Swapping side chains on a minibinder for the putative mutator protein MutT4

The starting design was a helical minibinder of 92 residues, modelled with its first two helices against the putative mutator protein MutT4 from Alphaproteobacteria. All structures and effects on binding described here came from computer prediction, not from experiments.

Target sequence: MTARPVLGAIAVLCEDINDAPHVLLVQRGKAPNAGFWGFPGGHVELGETASDAALRELHEETGLTAKAAGHLRNIDVIQRNSNGAVERHYLLVATLCTHPSGTLQAADDAADAAWIPVDALDTSDLKLLDQVAEVAREALARVRRTAPAAPAK

Starting binder: SEEERRRLVLASIEEEGVRAARRVARAAAAYASGKLSEEEAASFIEAQISKFLREARRQLEEGEPFTFHDFVFAVQSGMTAEEFNAWLRSRR

The predicted pose of the binder on its target:
């Protein structure tokens, strides 16, 4: 079988919790990144848009549904073996997601998913996949640019 | 060996099945305690089975459609991925 890039999609779900911005992350369960935290996501299936795949994976991995709120960025994931041959190649399409609904499915001692404060991403003990903090900050900036002005207080 | 490599594929799928089963158990417990509605629990449980089967088919080269029950049978029988694919083809 001729190797070629694989299309993936990730859902970057933002929510303010206790007046602090959070993103929803999941812990990967299989090698090579077992134990690392990243955005919900997976393969784009035949017949899906990237945003549809992002929302489907969000629900499958966390129990939550949400609304797609626009494209954030494309992420090239290219890993080579010691011989320089491409071992793993993904193009990940990141979709901004908002308006979460449902009940988060997570367990205390082996959580597969959690809301993580954006402010804590750089200082947490969590093992993060590449670019997670950068993408989370971009998503937050995008949400703030498109948010309606709050009433004056 | 080739057989060892084929067993590693099925073992990887089994590990994903264990993770899916844990999510199903948590959802069932959340339903039983009143934290999830019946509709939410059913939708999430169906999603776990669907995700598992879709991922398992992706890992199986030339894989035929199969149910969760078919997969459990293959694991309990000690099949390699190649044997599982052949068994699936033989019954269709």
């Amino acid at each position: 079988m001729t190797a070629r890039p694989v299309l993936g999609a990730i859902a970057v779900l933002c929510e303010d919790i206790n007046d602090a911005p959070h993103v929803l992350l999941v812990q990967r369960g299989k090698a090579p990144n077992a134990g690392f935290w990243g955005f919900p996501g997976g393969h784009v299936e035949l017949g899906e848009t990237a945003s549809d795949a992002a929302l489907r994976e969000l629900h499958e991995e966390t129990g939550l549904t949400a609304k797609a709120a626009g494209h954030l960025r494309n992420i090239d994931v290219i890993q080579r073996n010691s011989n320089g041959a491409v071992e793993r190649h993904y193009l990940l399409v990141a979709t901004l997601c908002t308006h979460p609904s449902g009940t988060l499915q997570a367990a205390d001692d082996a959580a597969d998913a959690a809301w993580i404060p954006v402010d804590a991403l750089d200082t947490s003990d969590l093992k993060l996949l590449d670019q997670v903090a950068e993408v989370a900050r971009e998503a937050l900036a995008r949400v703030r640019r498109t948010a309606p002005a709050a009433p004056a207080k | 060996s080739e057989e060892e490599r084929r067993r590693l594929v099925l073992a990887s799928i089994e590990e994903e099945g264990v993770r899916a089963a844990r999510r199903v158990a948590r959802a069932a417990a959340a339903y039983a305690s009143g934290k999830l509605s019946e509709e939410e629990a059913a939708s999430f449980i169906e999603a776990q089975i669907s995700k598992f089967l879709r991922e398992a088919r992706r890992q199986l080269e030339e894989g035929e459609p199969f149910t969760f029950h078919d997969f459990v049978f293959a694991v309990q029988s000690g099949m390699t991925a190649e044997e599982f694919n052949a068994w699936l083809r033989s019954r269709r």

On the binder's first helix, Arg19 hydrogen-bonded to the backbone of target Gly29, while Arg23 and Arg26 formed salt bridges with target Asp112. From the second helix, Lys51, Arg54 and Arg58 faced an acidic patch made of target Glu45, Glu57, Glu60 and Glu61. Each design below was made from the running best and compared with it, and swapped residues are always the binder's.

The first design combined Glu40 to Phe with Phe44 to Glu, and the predicted loss was large. Phe44 had rested against target Gly63 and Gln105, while Glu40 only grazed target Gly102 and Thr103. The variant could not be placed reliably. Trading a contacting ring for a charge may have hurt, but the swaps were not separated.

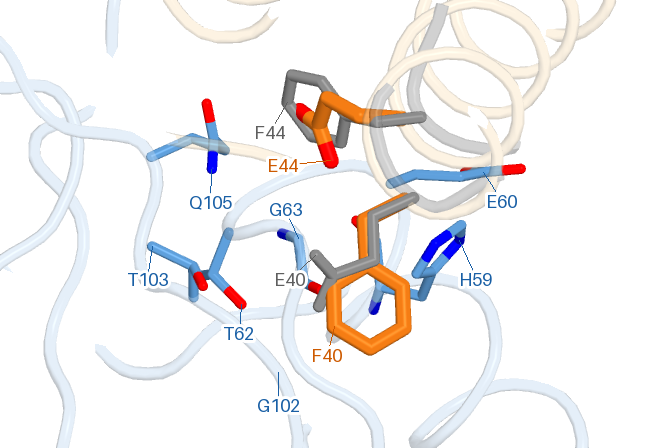
Glu40 to Phe and Phe44 to Glu, overlaid on the earlier pose near target Gly63, Thr103 and Gln105, with old side chains gray, new ones orange and target residues blue. In every panel, a dashed line is a polar contact in that particular model; the text follows the consensus of the predictions, so the two can differ.

Arg22 to Ile with Gln48 to Pro sent predicted affinity far lower. Arg22 had merely brushed target Ala110, whereas Gln48 hydrogen-bonded to the backbone of target Glu60. No dependable binding mode remained. Proline cannot donate that bond and tends to disrupt helices, making it the likelier culprit.

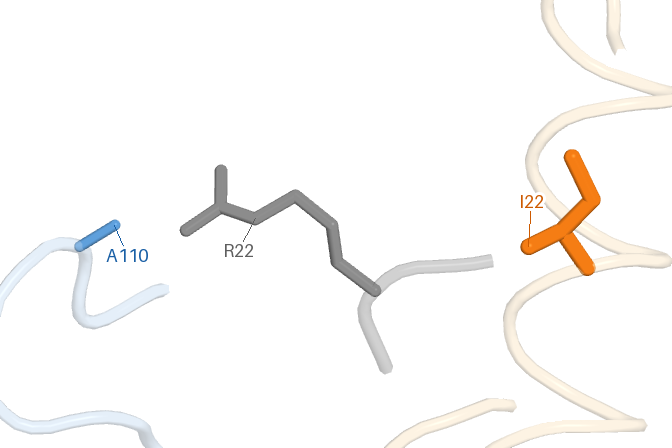
Arg22 to Ile, overlaid on the earlier pose beside target Ala110.

Gln59 to Glu left predicted affinity about level. The glutamine, on the second helix, had only skimmed target Lys30, and the glutamate found no lasting partner despite its complementary charge. It was not kept.

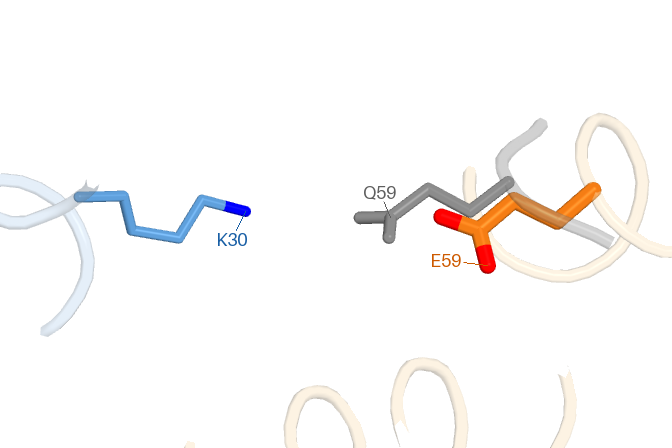
Gln59 to Glu near target Lys30.

With Gln48 to Asn and Arg58 to Asn, the modelled interface deteriorated sharply. Gln48 had supplied its backbone hydrogen bond, and Arg58 had lain against target His43 and paired with target Glu45. The new complex was too uncertain to read. Asparagine is shorter than either and may have lacked the reach.

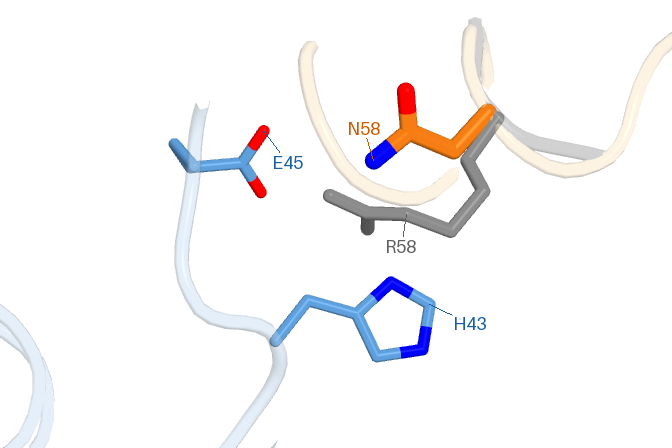
Arg58 to Asn beside target His43 and Glu45.

Ala27 to Arg brought a large predicted loss. This first-helix alanine had been just within reach of target Gln105, and with arginine the binder had no convincing placement. So slight a contact explains little, though there may have been no room for a long side chain.

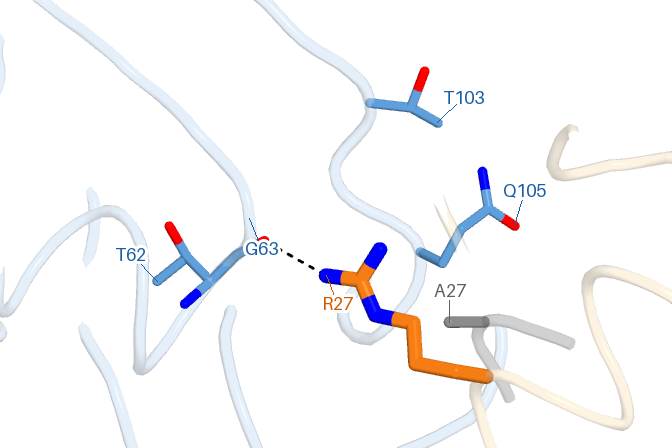
Ala27 to Arg near target Thr62, Gly63, Thr103 and Gln105.

Next came Arg54 to Val with Glu55 to Gln, and predicted affinity fell steeply. Arg54 had formed salt bridges with target Glu45, Glu57 and Glu60, despite the like charge of target Arg56 nearby. Glu55 had hardly reached target Lys30 and His43. The docking became unreliable, plausibly because valine offers nothing to an acidic patch.

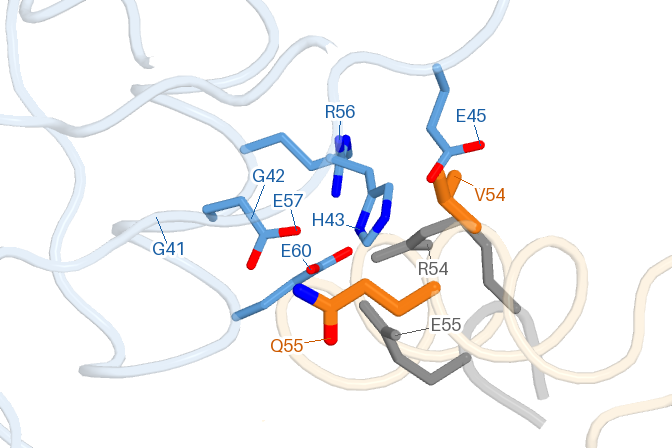
Arg54 to Val and Glu55 to Gln, overlaid on the earlier pose near target His43, Glu45, Glu57 and Glu60.

Arg54 to Gln, on its own, gave a large predicted loss. Again there was no trustworthy pose. Glutamine is polar but cannot form salt bridges, so this result and the valine design both suggested that the target's glutamates needed a long, positive side chain here.

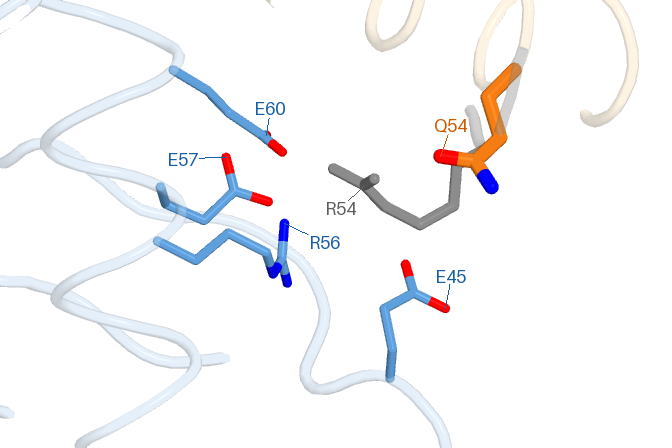
Arg54 to Gln among target Glu45, Arg56, Glu57 and Glu60.

Phe66 to Tyr produced a large predicted gain. In the loop before the third helix, phenylalanine had made no consistent contact, but tyrosine lay against target Arg88 and hydrogen-bonded to it. The pose shifted, and binder Phe68 now met target Gly41, Gly42 and Tyr90. The added hydroxyl probably helped anchor this arrangement. This design became the running best.

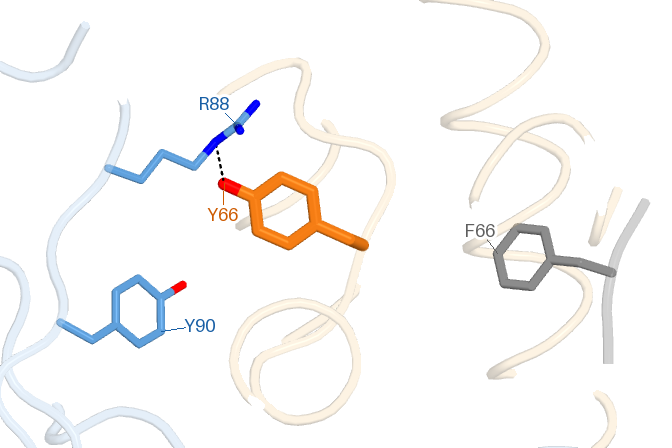
Phe66 to Tyr by target Arg88 and Tyr90, with the old binder overlaid on the new pose.

After Phe71 to His, predicted affinity was far lower. From the third helix, Phe71 had nestled against target Val77, Gln79, Arg88 and Tyr90. Histidine held none of them, binder Tyr66 lost target Arg88, and binder His69 lost its hydrogen bond to the backbone of target Gly41. A smaller, more polar ring apparently could not secure this partly hydrophobic surface.

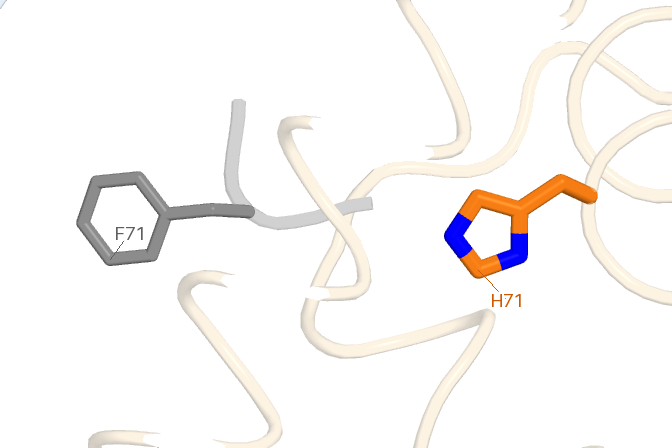
Phe71 to His, with the old binder overlaid on the new pose and no target residue near enough to draw.

Tyr66 to Lys made the modelled interface deteriorate badly. The hydrogen bond and contact with target Arg88 vanished, and new contacts elsewhere, including a salt bridge from binder Arg19 to target Asp109, did not compensate. Lysine would be expected to repel arginine. Given the earlier phenylalanine, the position seemed to need both ring and hydroxyl.

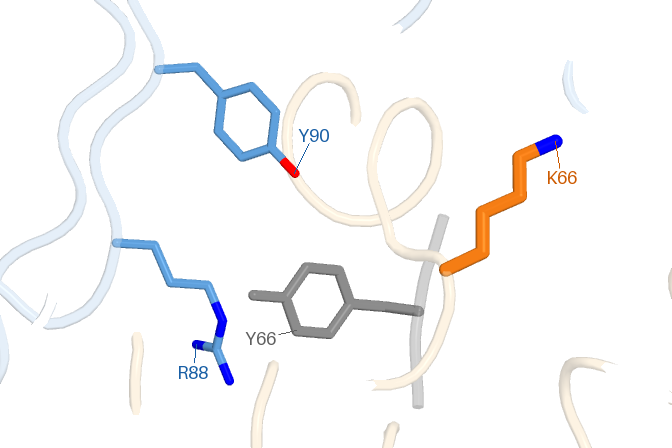
Tyr66 to Lys near target Arg88 and Tyr90.

Pairing Gln48 to Tyr with Arg58 to Asn led to a large predicted loss. In the running best, Gln48 still bonded to the backbone of target Glu60 and Arg58 touched target His43. The variant settled into no credible position, and either swap could have been responsible.

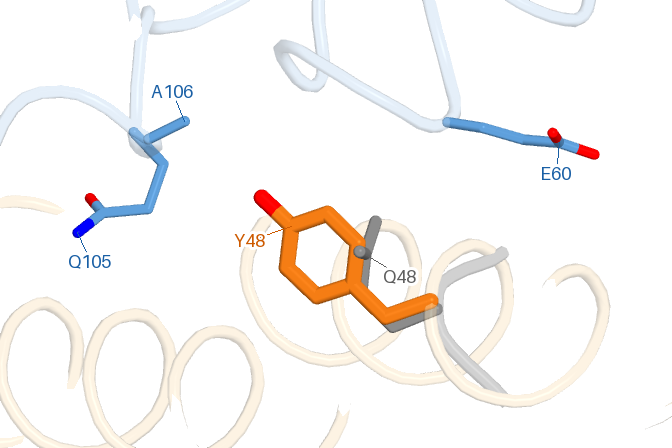
Gln48 to Tyr near target Glu60, Gln105 and Ala106.

For Ala27 to Tyr with Thr80 to Val, predicted affinity dropped heavily. Ala27 had grazed target Gln105, and Thr80, in a loop, had brushed target Gln79 and Arg80. The binder's placement became uncertain. Crowding at position 27 would fit the arginine result too, although valine may have contributed.

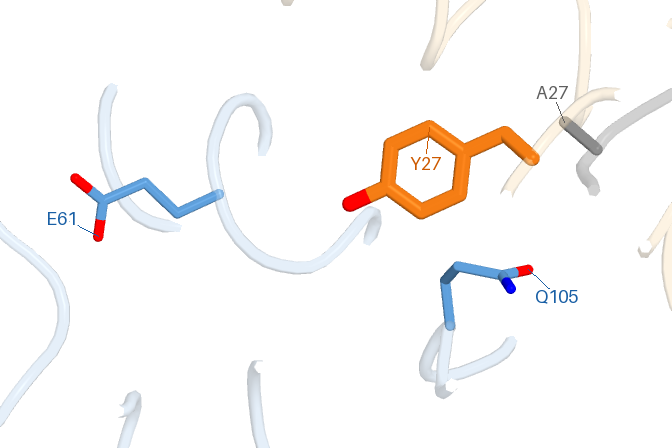
Ala27 to Tyr near target Glu61 and Gln105.

Ala47 to Gly made little predicted difference. Without its methyl group, this second-helix residue kept only faint contact with target Glu60, and binder Lys51 lost its salt bridge to that glutamate. Binder Glu55 gained a hydrogen bond to target His43 and binder Met79 reached target Asn33, perhaps balancing things out. Alanine stayed.

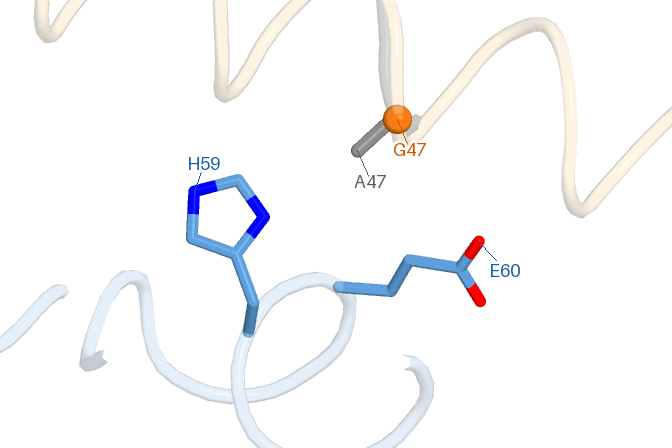
Ala47 to Gly beside target His59 and Glu60.

Arg19 to Leu with Ala81 to Ser yielded a predicted gain. Arg19 no longer had a regular partner in the running best, whereas leucine leaned on target Lys30. On the fourth helix, serine kept alanine's contacts with target Gln79 and Asn81 and hydrogen-bonded to target Glu87, though a backbone bond to target Arg80 disappeared. Binder Glu82 also lost touch with target Asn81. Neither swap could be credited alone, and both entered the running best.

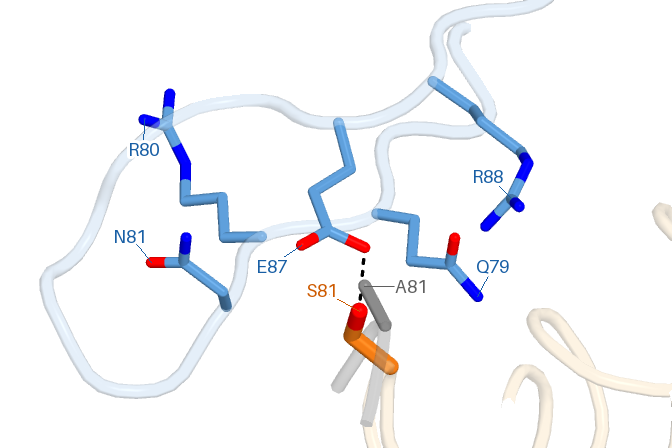
Ala81 to Ser among target Gln79, Arg80, Asn81 and Glu87.

With Leu19 to Met, predicted affinity hardly moved. Methionine did not maintain the contact with target Lys30, which suggested that this contact was worth little by itself. Leucine was retained.

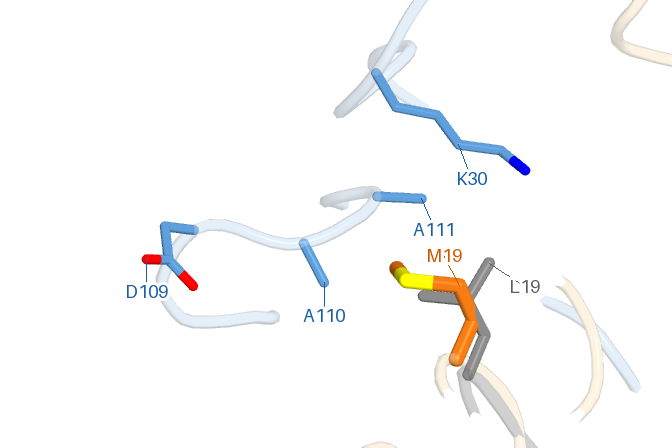
Leu19 to Met near target Lys30 and Asp109.

The modelled interface deteriorated when Gln48 to Tyr was combined with Val72 to Trp. On the third helix, tryptophan extended valine's contact with target Leu92 to target Ile10, Phe39 and Leu129. However, Tyr48 lost the backbone bond to target Glu60, binder Lys51 lost its salt bridge there, and binder His69 let go of target Gly41 and Glu61. Those polar losses may have outweighed the extra hydrophobic contact and other gains, but neither swap was tested alone.

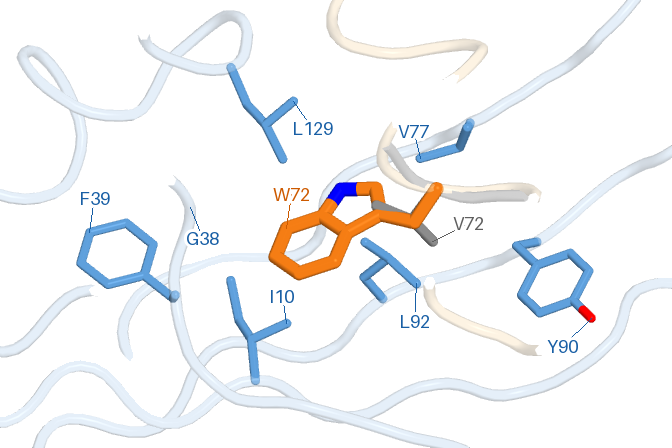
Val72 to Trp among target Ile10, Phe39, Leu92 and Leu129.

Asn85 to Gln was roughly neutral for predicted affinity. The longer amide gave up hydrogen bonds from the fourth helix to target Glu87 and Arg88. Other contacts were reshuffled, with binder Glu64 gaining a salt bridge to target Arg88 and binder Asp70 losing one to target Arg28. These changes may have cancelled, and the swap was not adopted.

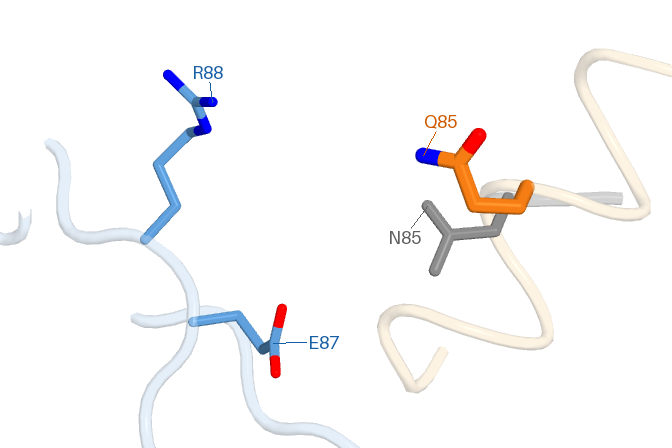
Asn85 to Gln beside target Glu87 and Arg88.

Phe73 to Tyr with Phe84 to Arg lowered predicted affinity. Phe73 had sat among target Arg28, Phe36, Trp37 and Leu129. Tyrosine added hydrogen bonds to the backbone of target Val26 and Gly38 but lost target Trp37. Arg84 exchanged phenylalanine's contact with target Arg88 for a salt bridge to target Glu87, while binder His69 and Ser81 lost some packing. The new polar bonds apparently did not repay those losses, though the blame could not be divided.

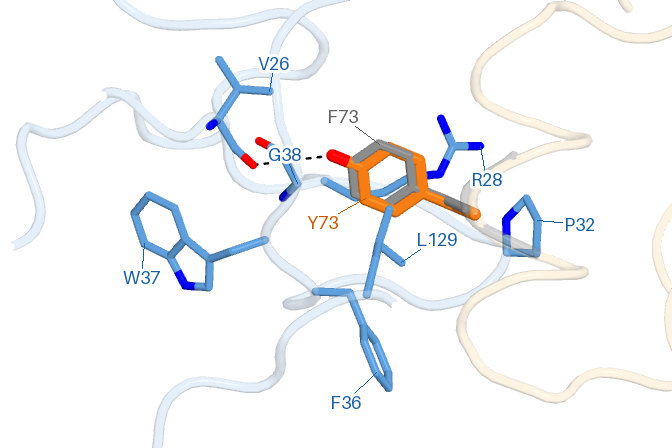
Phe73 to Tyr among target Val26, Arg28, Phe36, Trp37 and Gly38.

The best design overall carried Phe66 to Tyr, Arg19 to Leu and Ala81 to Ser. Its predicted affinity was far higher than the starting design's, and its interface was modelled with confidence.

Final binder: SEEERRRLVLASIEEEGVLAARRVARAAAAYASGKLSEEEAASFIEAQISKFLREARRQLEEGEPYTFHDFVFAVQSGMTSEEFNAWLRSRR

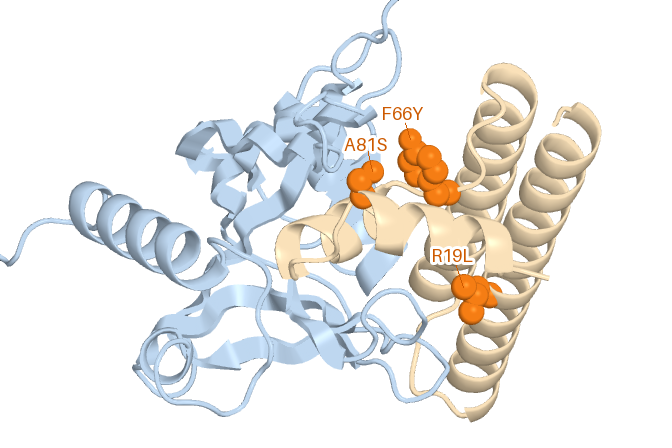
The final complex, with the target pale blue, the binder pale orange and side chains changed from the start as orange spheres.

For this target, the predictions favored a long, positive side chain at binder position 54, facing the target's acidic patch alongside binder Lys51. They also favored tyrosine at 66 against target Arg88 and phenylalanine at 71 against target Val77 and Tyr90, with binder Phe68 and Phe73 adding aromatic contact. The case for keeping binder Phe44, Gln48 and Arg58, and for Leu19 and Ser81, was less direct because it rested on paired swaps. Positions 19, 47, 59 and 85 tolerated modest changes. The predictions argued against neutralizing position 54, putting lysine at 66 or histidine at 71, and adding bulk at 27.